A site built largely from β-strands poses an awkward chemical problem: a binder has to satisfy exposed backbone groups while covering hydrophobic side chains that lie among polar and charged ones. Here that surface belonged to the CheW-like domain of the chemotaxis protein CheA from Rhizobium meliloti, and the binder was a 118-residue nanobody. All structures and outcomes were computed predictions, untested by experiment.

Target sequence: VLDGMVVTVANQTLVVPLTAIVETLQPEASAIHSFGSSQRLISIRDSFCPLVDVGRILNFRGAQANPVEGVALLVESEGGGQRALMVDAIQGQRQVVIKSLEANYTHVPGIAAATILGDGRVALILDVDAIVAASRG

Starting nanobody: DVQLVESGGGLVQPGGSLRLSCVASGFPVDIFRMGWVRQAPGKGLEWVSEIDIKGDTYYADSVKGRFAISRDNAKNTLYLQMNRLKPEDTAVYYCARGEMYRGNFKYAGQGTQVTVSS

Structure prediction before any mutation:
């Protein structure tokens, strides 16, 4: 049993474990900063936090997402370090039961498992540590 | 569109209780931190209470132990139970949606008046 935040990324339904989430942010353009060719940051209070384009990392889309058109989840990985995960929308919190539906989900980097939501939709459970590791490199 | 509608205020004697309600529209109440702020006559806004996405609750020292914040996700409603009310609790109470950090509210309703007087 997992408490999670149900999100939408490129028309896919994902679940982000609630224990990994520090807070939800609605990004404003004035808080977004670009450095170099590839790094985007969001300013939070007096510090900066890397933005992570979940749709790009999972290969759900090729183009960069625009943070202000979606929502960000501030997460903290088990290895430390905070990241702001960009998602398209947040549907709400749900308690879900982890199910292994098909073996091919275990071959997708950044996905820990799958579940079936109460309405019958299949949702992919995000591996936050893997997403954070992939964003470094 | 984001909309917050407060209700439940009124006139109450010292020591009495009230429960404020805030119905949210345009977003699920459990995906952002939510809270209550108040404005006493002739004073600025005062942070009162907050509930974060994980359900942890926080209170100003002036209300701690007397007020309880909660939410009902099925009704998309935020509540503030106010017990042992004092004249200094007299204020307009606003429901608010927070972002980024505690106490940083971006949306508020029109407010509901609470008057504590004998």
């Amino acid at each position: 049993v997992l408490d999670g935040m149900v999100v939408t990324v490129a028309n896919q339904t994902l679940v982000v474990p609630l224990t990994a989430i520090v807070e939800t942010l609605q990004p404003e353009a004035s808080a977004i900063h670009s450095f170099g060719s590839s790094q985007r940051l969001i300013s939070i209070r007096d510090s900066f936090c890397p933005l992570v384009d979940v749709g790009r990392i999972l290969n759900f889309r090729g183009a960069q997402a625009n943070p202000v058109e979606g929502v960000a989840l501030l997460v903290e990985s088990e290895g430390g370090g905070q990241r702001a995960l960009m998602v398209d929308a947040i549907q709400g919190q749900r308690q879900v039961v982890i199910k292994s539906l098909e073996a091919n989900y275990t071959h997708v980097p950044g996905i820990a498992a799958a579940t079936i939501l109460g309405d019958g939709r299949v949702a992919l459970i995000l591996d936050v540590d893997a997403i954070v590791a992939a964003s470094r490199g | 569109d984001v909309q917050l509608v407060e209700s439940g205020g009124g006139l109450v004697q010292p020591g009495g209780s009230l429960r404020l309600s805030c119905v949210a529209s345009g977003f699920p109440v459990d995906i952002f931190r939510m809270g209550w702020v108040r404005q006493a006559p002739g004073k600025g806004l005062e942070w009162v209470s907050e509930i974060d996405i994980k359900g942890d609750t926080y209170y100003a020292d002036s209300v701690k132990g007397r007020f309880a914040i909660s939410r009902d996700n099925a009704k998309n409603t935020l509540y503030l139970q106010m017990n042992r009310l004092k004249p200094e609790d007299t204020a307009v109470y606003y429901c608010a949606r927070g972002e980024m950090y505690r106490g940083n509210f971006k949306y508020a309703g029109q407010g509901t008046q609470v008057t504590v007087s004998s």

Numbering runs sequentially along each chain, with no antibody scheme, and residues are the binder's unless labelled as the target's. Positions 28–33 lie in or beside CDR1, 53 and 54 in CDR2, and 99–106 in CDR3. Each trial was compared with the parent sequence, the best design up to that point.

The first trial was F32→Y+Y101→F. F32 rested on target T24, and Y101 on target R45. In this model, the pair appeared to leave binding no better or worse. Y32 spread over target T24, L25, Q26 and V71 and hydrogen-bonded to that glutamine, while F101 had no lasting partner, so a gain may have offset a loss.

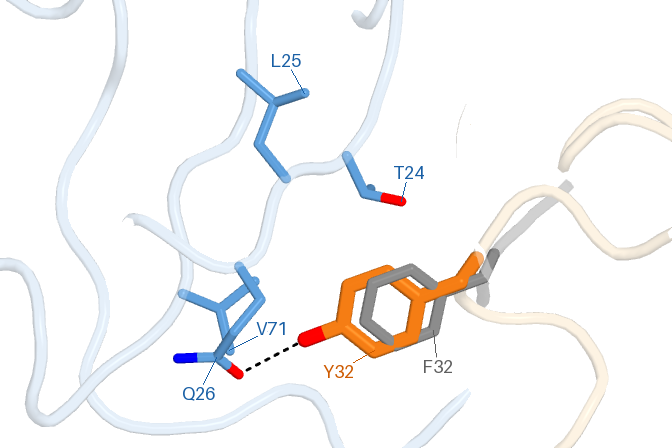
Close-up of F32→Y, with the old side chain gray, the new one orange, and target T24, L25, Q26 and V71 blue. Here and below, any dashes link polar atoms that lie close in one sampled model; the discussion ignores those that don't recur across predictions.

D30→L replaced an aspartate that lay against target Q93 and hydrogen-bonded with it. The mutation was classed as reducing predicted affinity. No reliable pose emerged, so contacts could not explain the result, though leucine cannot make side-chain hydrogen bonds.

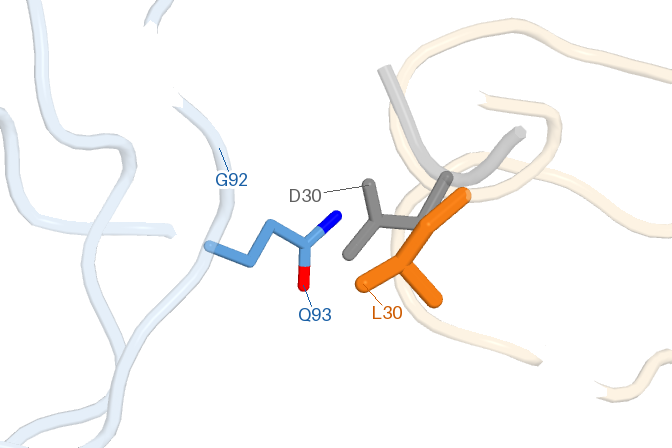
D30→L beside target G92 and Q93.

D30→H changed the same partner of target Q93. Applied to this binder, it was predicted to be neutral for binding. Histidine kept the packing and hydrogen bonds, which suggested that a polar side chain could serve here without a negative charge.

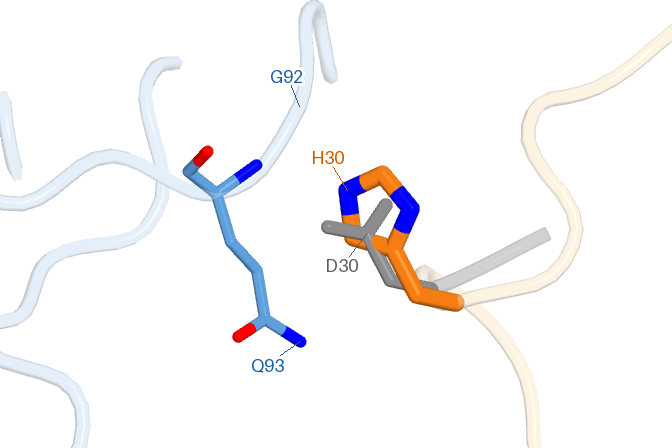
D30→H beside target G92 and Q93.

E99→N+Y101→E altered CDR3, where E99 grazed target Q26 and Y101 leaned on target R45. The modelled binding improved, and this became the parent sequence. N99 only skimmed the target, E101 still lay against target R45, and I53 reached target M5. An acid near arginine may have helped, but no salt bridge appeared and neither mutation was tested alone.

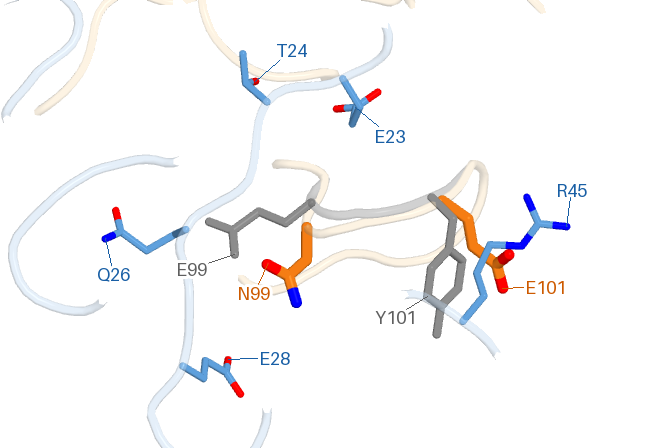
E99→N+Y101→E with target E23, T24, Q26, E28 and R45.

Next came I31→V+K54→Y+M100→Y. I31 sat on target M5, I90 and G92, K54 touched target L18 and bonded to the backbone of target I21, and M100 covered target L25 and I44. The computed effect was affinity-reducing. V31 and Y54 kept their predecessors' contacts, and Y100 made many more, including backbone hydrogen bonds. However, R33 ended up near target R45 and E101 near target E28, and these like-charge pairings may have outweighed the added contact.

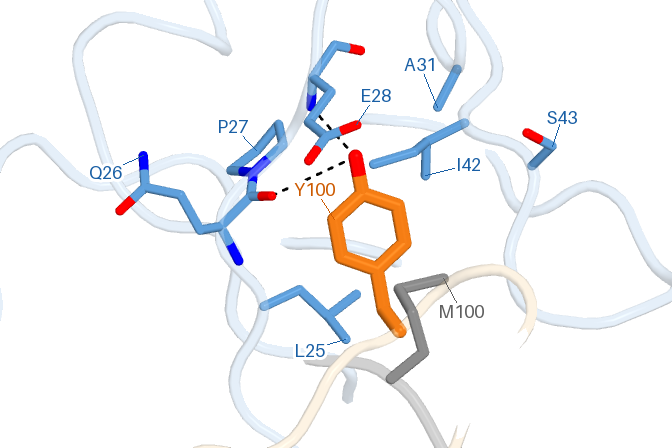
M100→Y among target L25, Q26, P27, E28, A31, I42 and S43.

I31→S changed only the residue lying on target M5, I90 and G92. It was predicted to be detrimental to binding. Serine kept the main-chain hydrogen bond to target T24 and still touched target M5 and I90, but a small hydroxyl side chain was probably poor cover for that greasy patch.

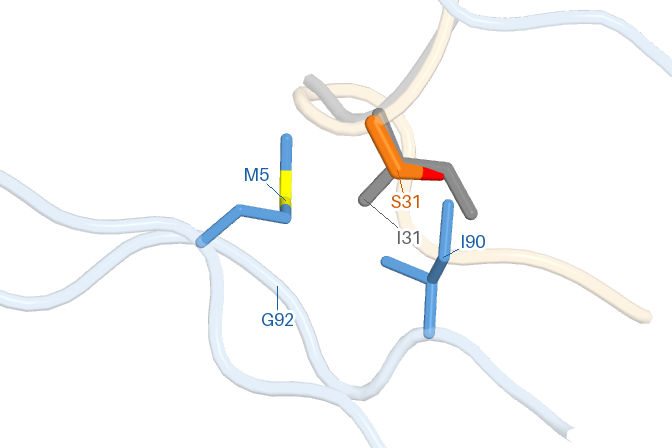
I31→S against target M5, I90 and G92.

E101→D shortened the acid resting on target R45. In the model, binding appeared much the same. D101 sat near the like-charged target E28, while R102 gained a salt bridge to target D46, so the electrostatic changes may have cancelled.

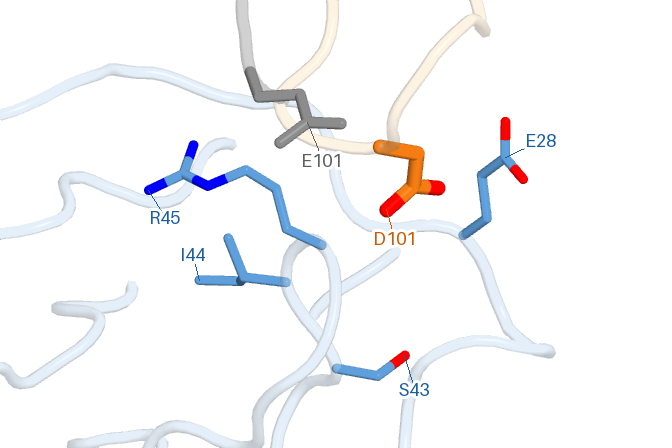
E101→D with target E28, S43, I44 and R45, the old binder overlaid on the new pose.

F32→N+E101→D combined that shortening beside target R45 with removal of a ring that, in this parent, touched target T24, L25 and V71. The pair fell into the class predicted to reduce affinity. N32 hydrogen-bonded to target T24, and D101 formed a salt bridge with target R45 while approaching target E23. Since E101→D alone had been neutral, the missing ring was the likelier cause.

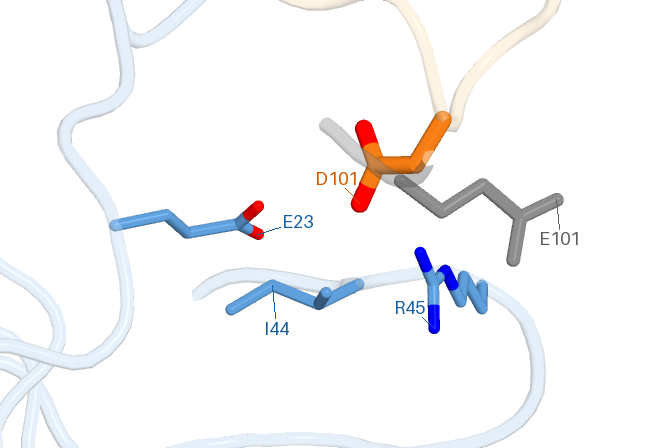
E101→D with target E23, I44 and R45.

K54→F replaced the lysine that touched target L18 and bonded to the backbone of target I21. It was expected to be neutral for binding. Phenylalanine gave up the hydrogen bond but lay across target L18 and V22, apparently an even trade.

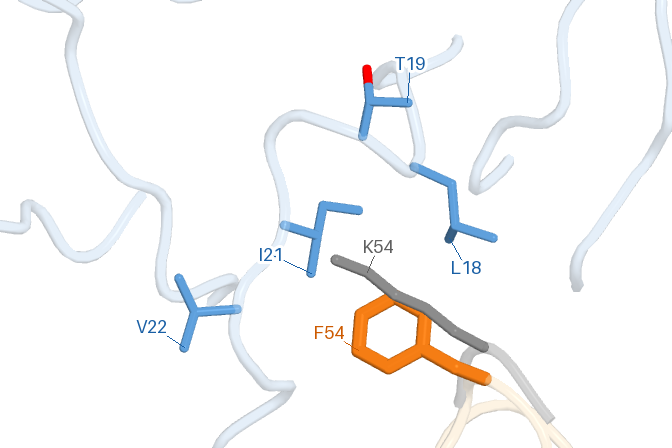
K54→F near target L18, T19, I21 and V22.

F32→G+K106→T removed both the ring over target T24, L25 and V71 and a salt bridge to target E28. Modelled binding was far worse, and the complex could not be placed with confidence. Losing the ring was a plausible cause, though the lysine's share could not be separated.

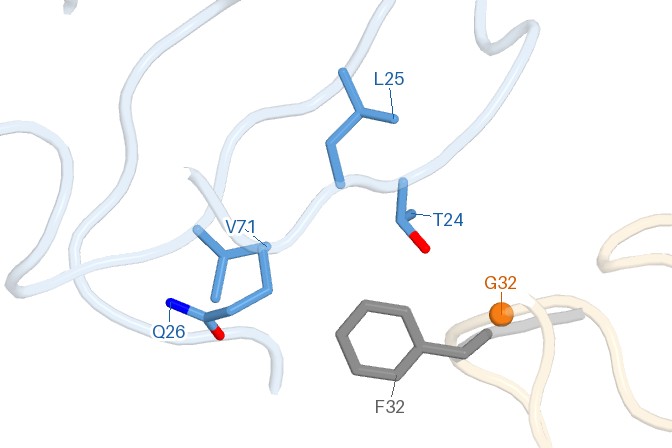
F32→G with target T24, L25, Q26 and V71.

In D30→L+I31→H+E101→Q, the aspartate had touched target Q93, the isoleucine target M5, I90 and G92, and the glutamate target R45. The prediction was strongly affinity-reducing. There was no dependable pose to inspect, but leucine at 30 and a polar residue at 31 had each been unfavorable before.

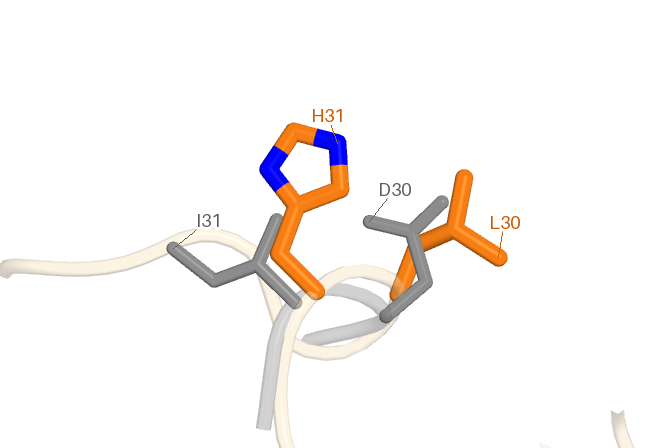
I31→H+D30→L, with the old binder overlaid on the new pose.

I31→V+N99→E+E101→G changed the isoleucine on target M5, I90 and G92, an asparagine brushing target T24–Q26 and E28, and the glutamate on target R45. Applied together, these were predicted to be highly beneficial for binding, and the variant became the parent sequence. V31 kept the isoleucine's contacts, E99 paired backbone to backbone with target Q26, and G101 hardly met the target. M100 shifted from target I44 to I42, and the R102 backbone bonded to target R45. Glycine may have let the loop settle into these main-chain bonds, although no variant isolated it.

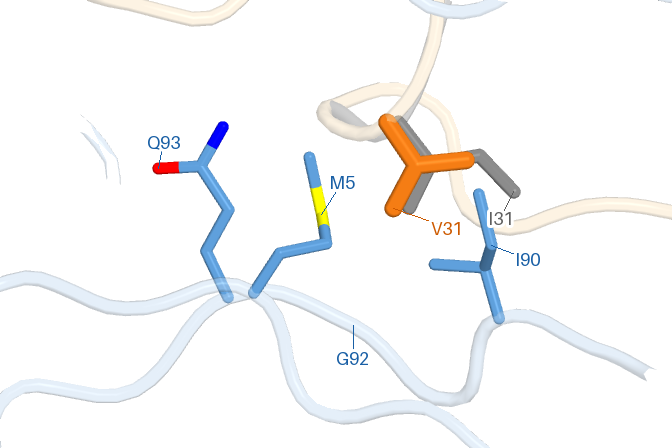
I31→V against target M5, I90, G92 and Q93.

D30→E+K54→H altered the contacts with target Q93 and with target L18 and I21, respectively. In this model, the nanobody appeared to bind less well. E30 held the same contacts, and H54 added a bond to the backbone of target L18. The cost may have arisen in CDR3, where E99 lost its backbone pairing with target Q26 and M100 left target I42.

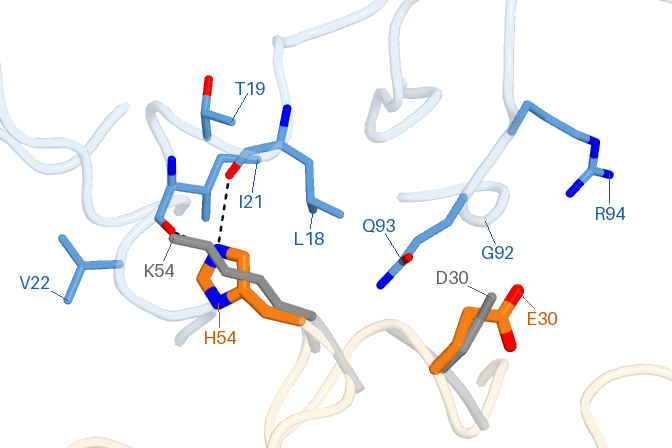
K54→H+D30→E with target L18, T19, I21, V22 and G92–R94.

In F32→H+E99→H+G103→Y, the phenylalanine had rested on target T24 and Q26, the glutamate had paired with the backbone of target Q26, and the glycine had grazed target R45. The set was classed as sharply reducing predicted affinity. H32 hydrogen-bonded to target T24, H99 kept the pairing and bonded to target E28, and Y103 found no stable contact. The new polar bonds may have repaid too little of the cost of shedding water.

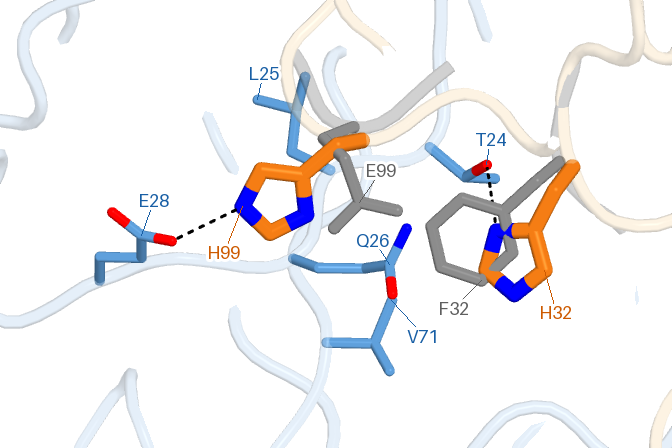
E99→H+F32→H with target T24, L25, Q26, E28 and V71.

F32→H alone then changed the ring on target T24 and Q26. It was predicted to be highly detrimental to binding and gave no trustworthy pose. This mutation could therefore have accounted for the previous result, and it suggested that the position needed a larger, more hydrophobic ring than imidazole.

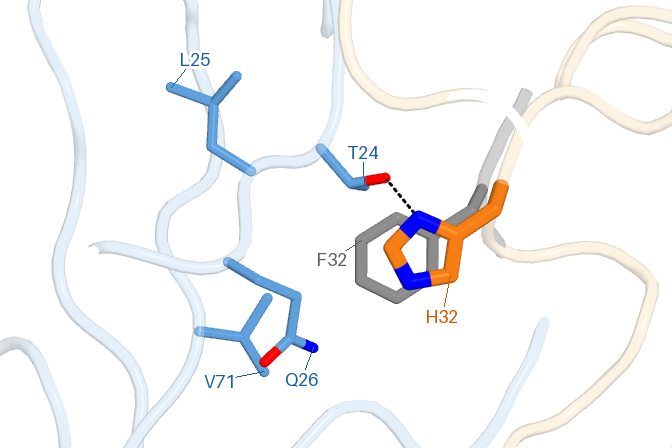
F32→H with target T24, L25, Q26 and V71.

K54→H+N104→D replaced the lysine at target L18 and I21 and an asparagine with no consistent target contact. Modelled binding appeared slightly better, and the pair entered the parent sequence. H54 lay on target L18 and bonded to the backbones of target L18 and I21, while D104 remained unengaged. M100 lost target L25 and R102 lost its bond to target R45, so the contacts did not clearly explain the gain.

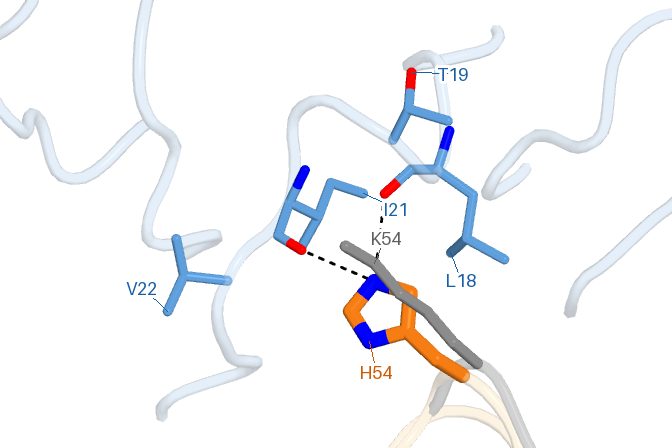
K54→H near target L18, T19, I21 and V22.

P28→D+M100→F changed a proline at the fringe of target I90–G92 and the methionine on target I42. The computed effect was strongly affinity-reducing. D28 stayed peripheral, while F100 lay on target L25, I44 and R45. The salt bridge from R33 to target E23 and the pairing of E99 with target Q26 both disappeared, perhaps because the rigid ring displaced the loop.

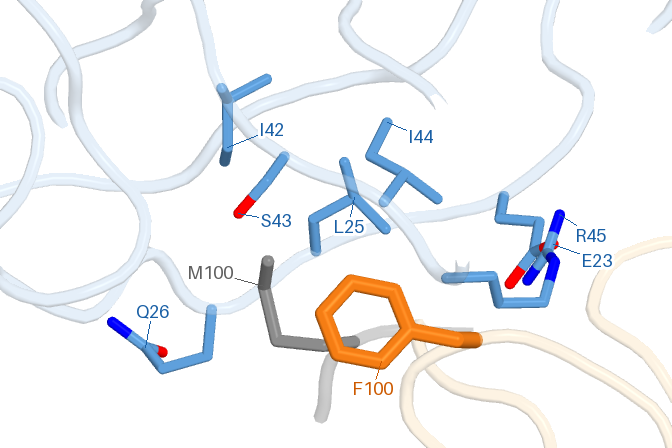
M100→F among target E23, L25, Q26 and I42–R45.

P28→Q+M100→F+G101→N changed the same residues plus the glycine that brushed target E23 and L25. The combination was predicted to harm binding greatly. Q28 scarcely reached target Q91, F100 covered target L25 and I44, and N101 bonded to target R45. The same R33 and E99 interactions vanished. Both trials removed the proline and introduced the ring, so either change could have been responsible.

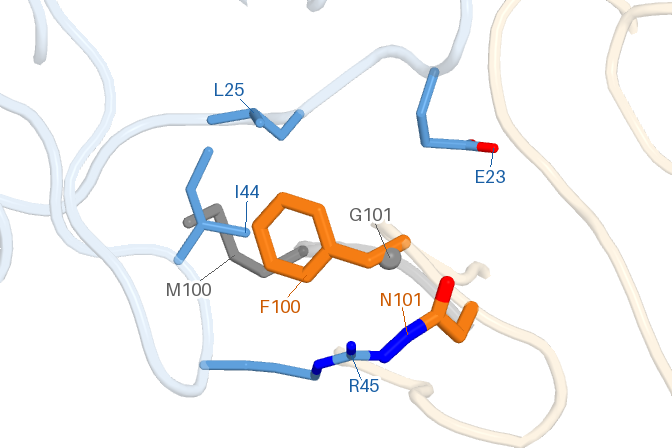
M100→F+G101→N with target E23, L25, I44 and R45, the old binder overlaid on the new pose.

D30→E lengthened the acid that touched target Q93 and bonded to it through its own main chain. In this model, binding appeared slightly better, and the mutation was kept. E30 retained those contacts and added a hydrogen bond to the backbone of target Q93, perhaps through better reach in this pose.

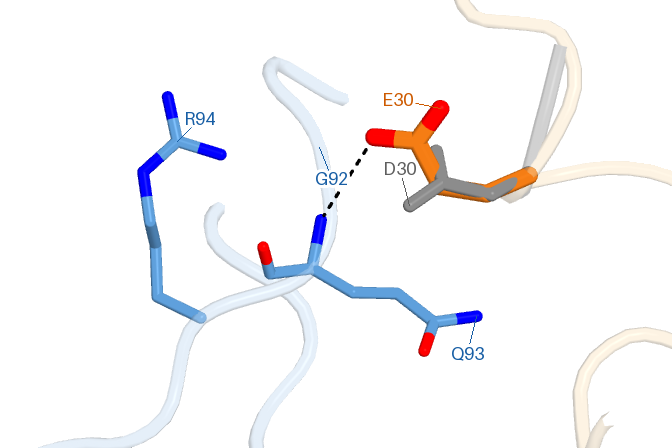
D30→E beside target G92, Q93 and R94.

That variant ranked best overall, with a confidently modelled interface and far better predicted binding than the start, from which it differed by D30→E+I31→V+K54→H+Y101→G+N104→D. Only N104→D separated it from the unfavorable D30→E+K54→H variant, so D104 apparently helped in this background, for reasons its contacts did not reveal.

Final nanobody: DVQLVESGGGLVQPGGSLRLSCVASGFPVEVFRMGWVRQAPGKGLEWVSEIDIHGDTYYADSVKGRFAISRDNAKNTLYLQMNRLKPEDTAVYYCARGEMGRGDFKYAGQGTQVTVSS

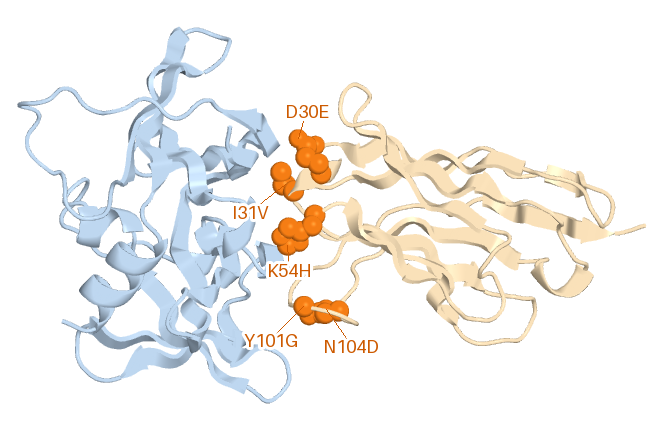
The whole final complex, with the target pale blue, the binder pale orange, and side chains that differ from the start as orange spheres.

Taken together, the predictions favored a binder whose main chain hydrogen-bonded to the target: positions 30 and 53 to target Q93, 31 to target T24, 99 to target Q26 and 102 to target R45. Around those bonds they favored a polar residue at 30, valine or isoleucine at 31 over target M5 and I90, and phenylalanine at 32 on target T24, with tyrosine apparently tolerated. R33 paired with target E23 and I53 lay on target I21, though neither was varied. Position 54 accepted lysine, histidine or phenylalanine against target L18, and the best CDR3 combined E99, a flexible M100 on target I42, G101 and D104.

The predictions disfavored leucine at 30, polar residues at 31, and glycine, asparagine or histidine at 32. Aromatic residues at 100 and loss of P28 also fared poorly, though only ever tested in combinations. Extra side-chain contacts did not ensure better predicted binding, particularly when they came with like charges close together or with the loss of backbone pairing to target Q26.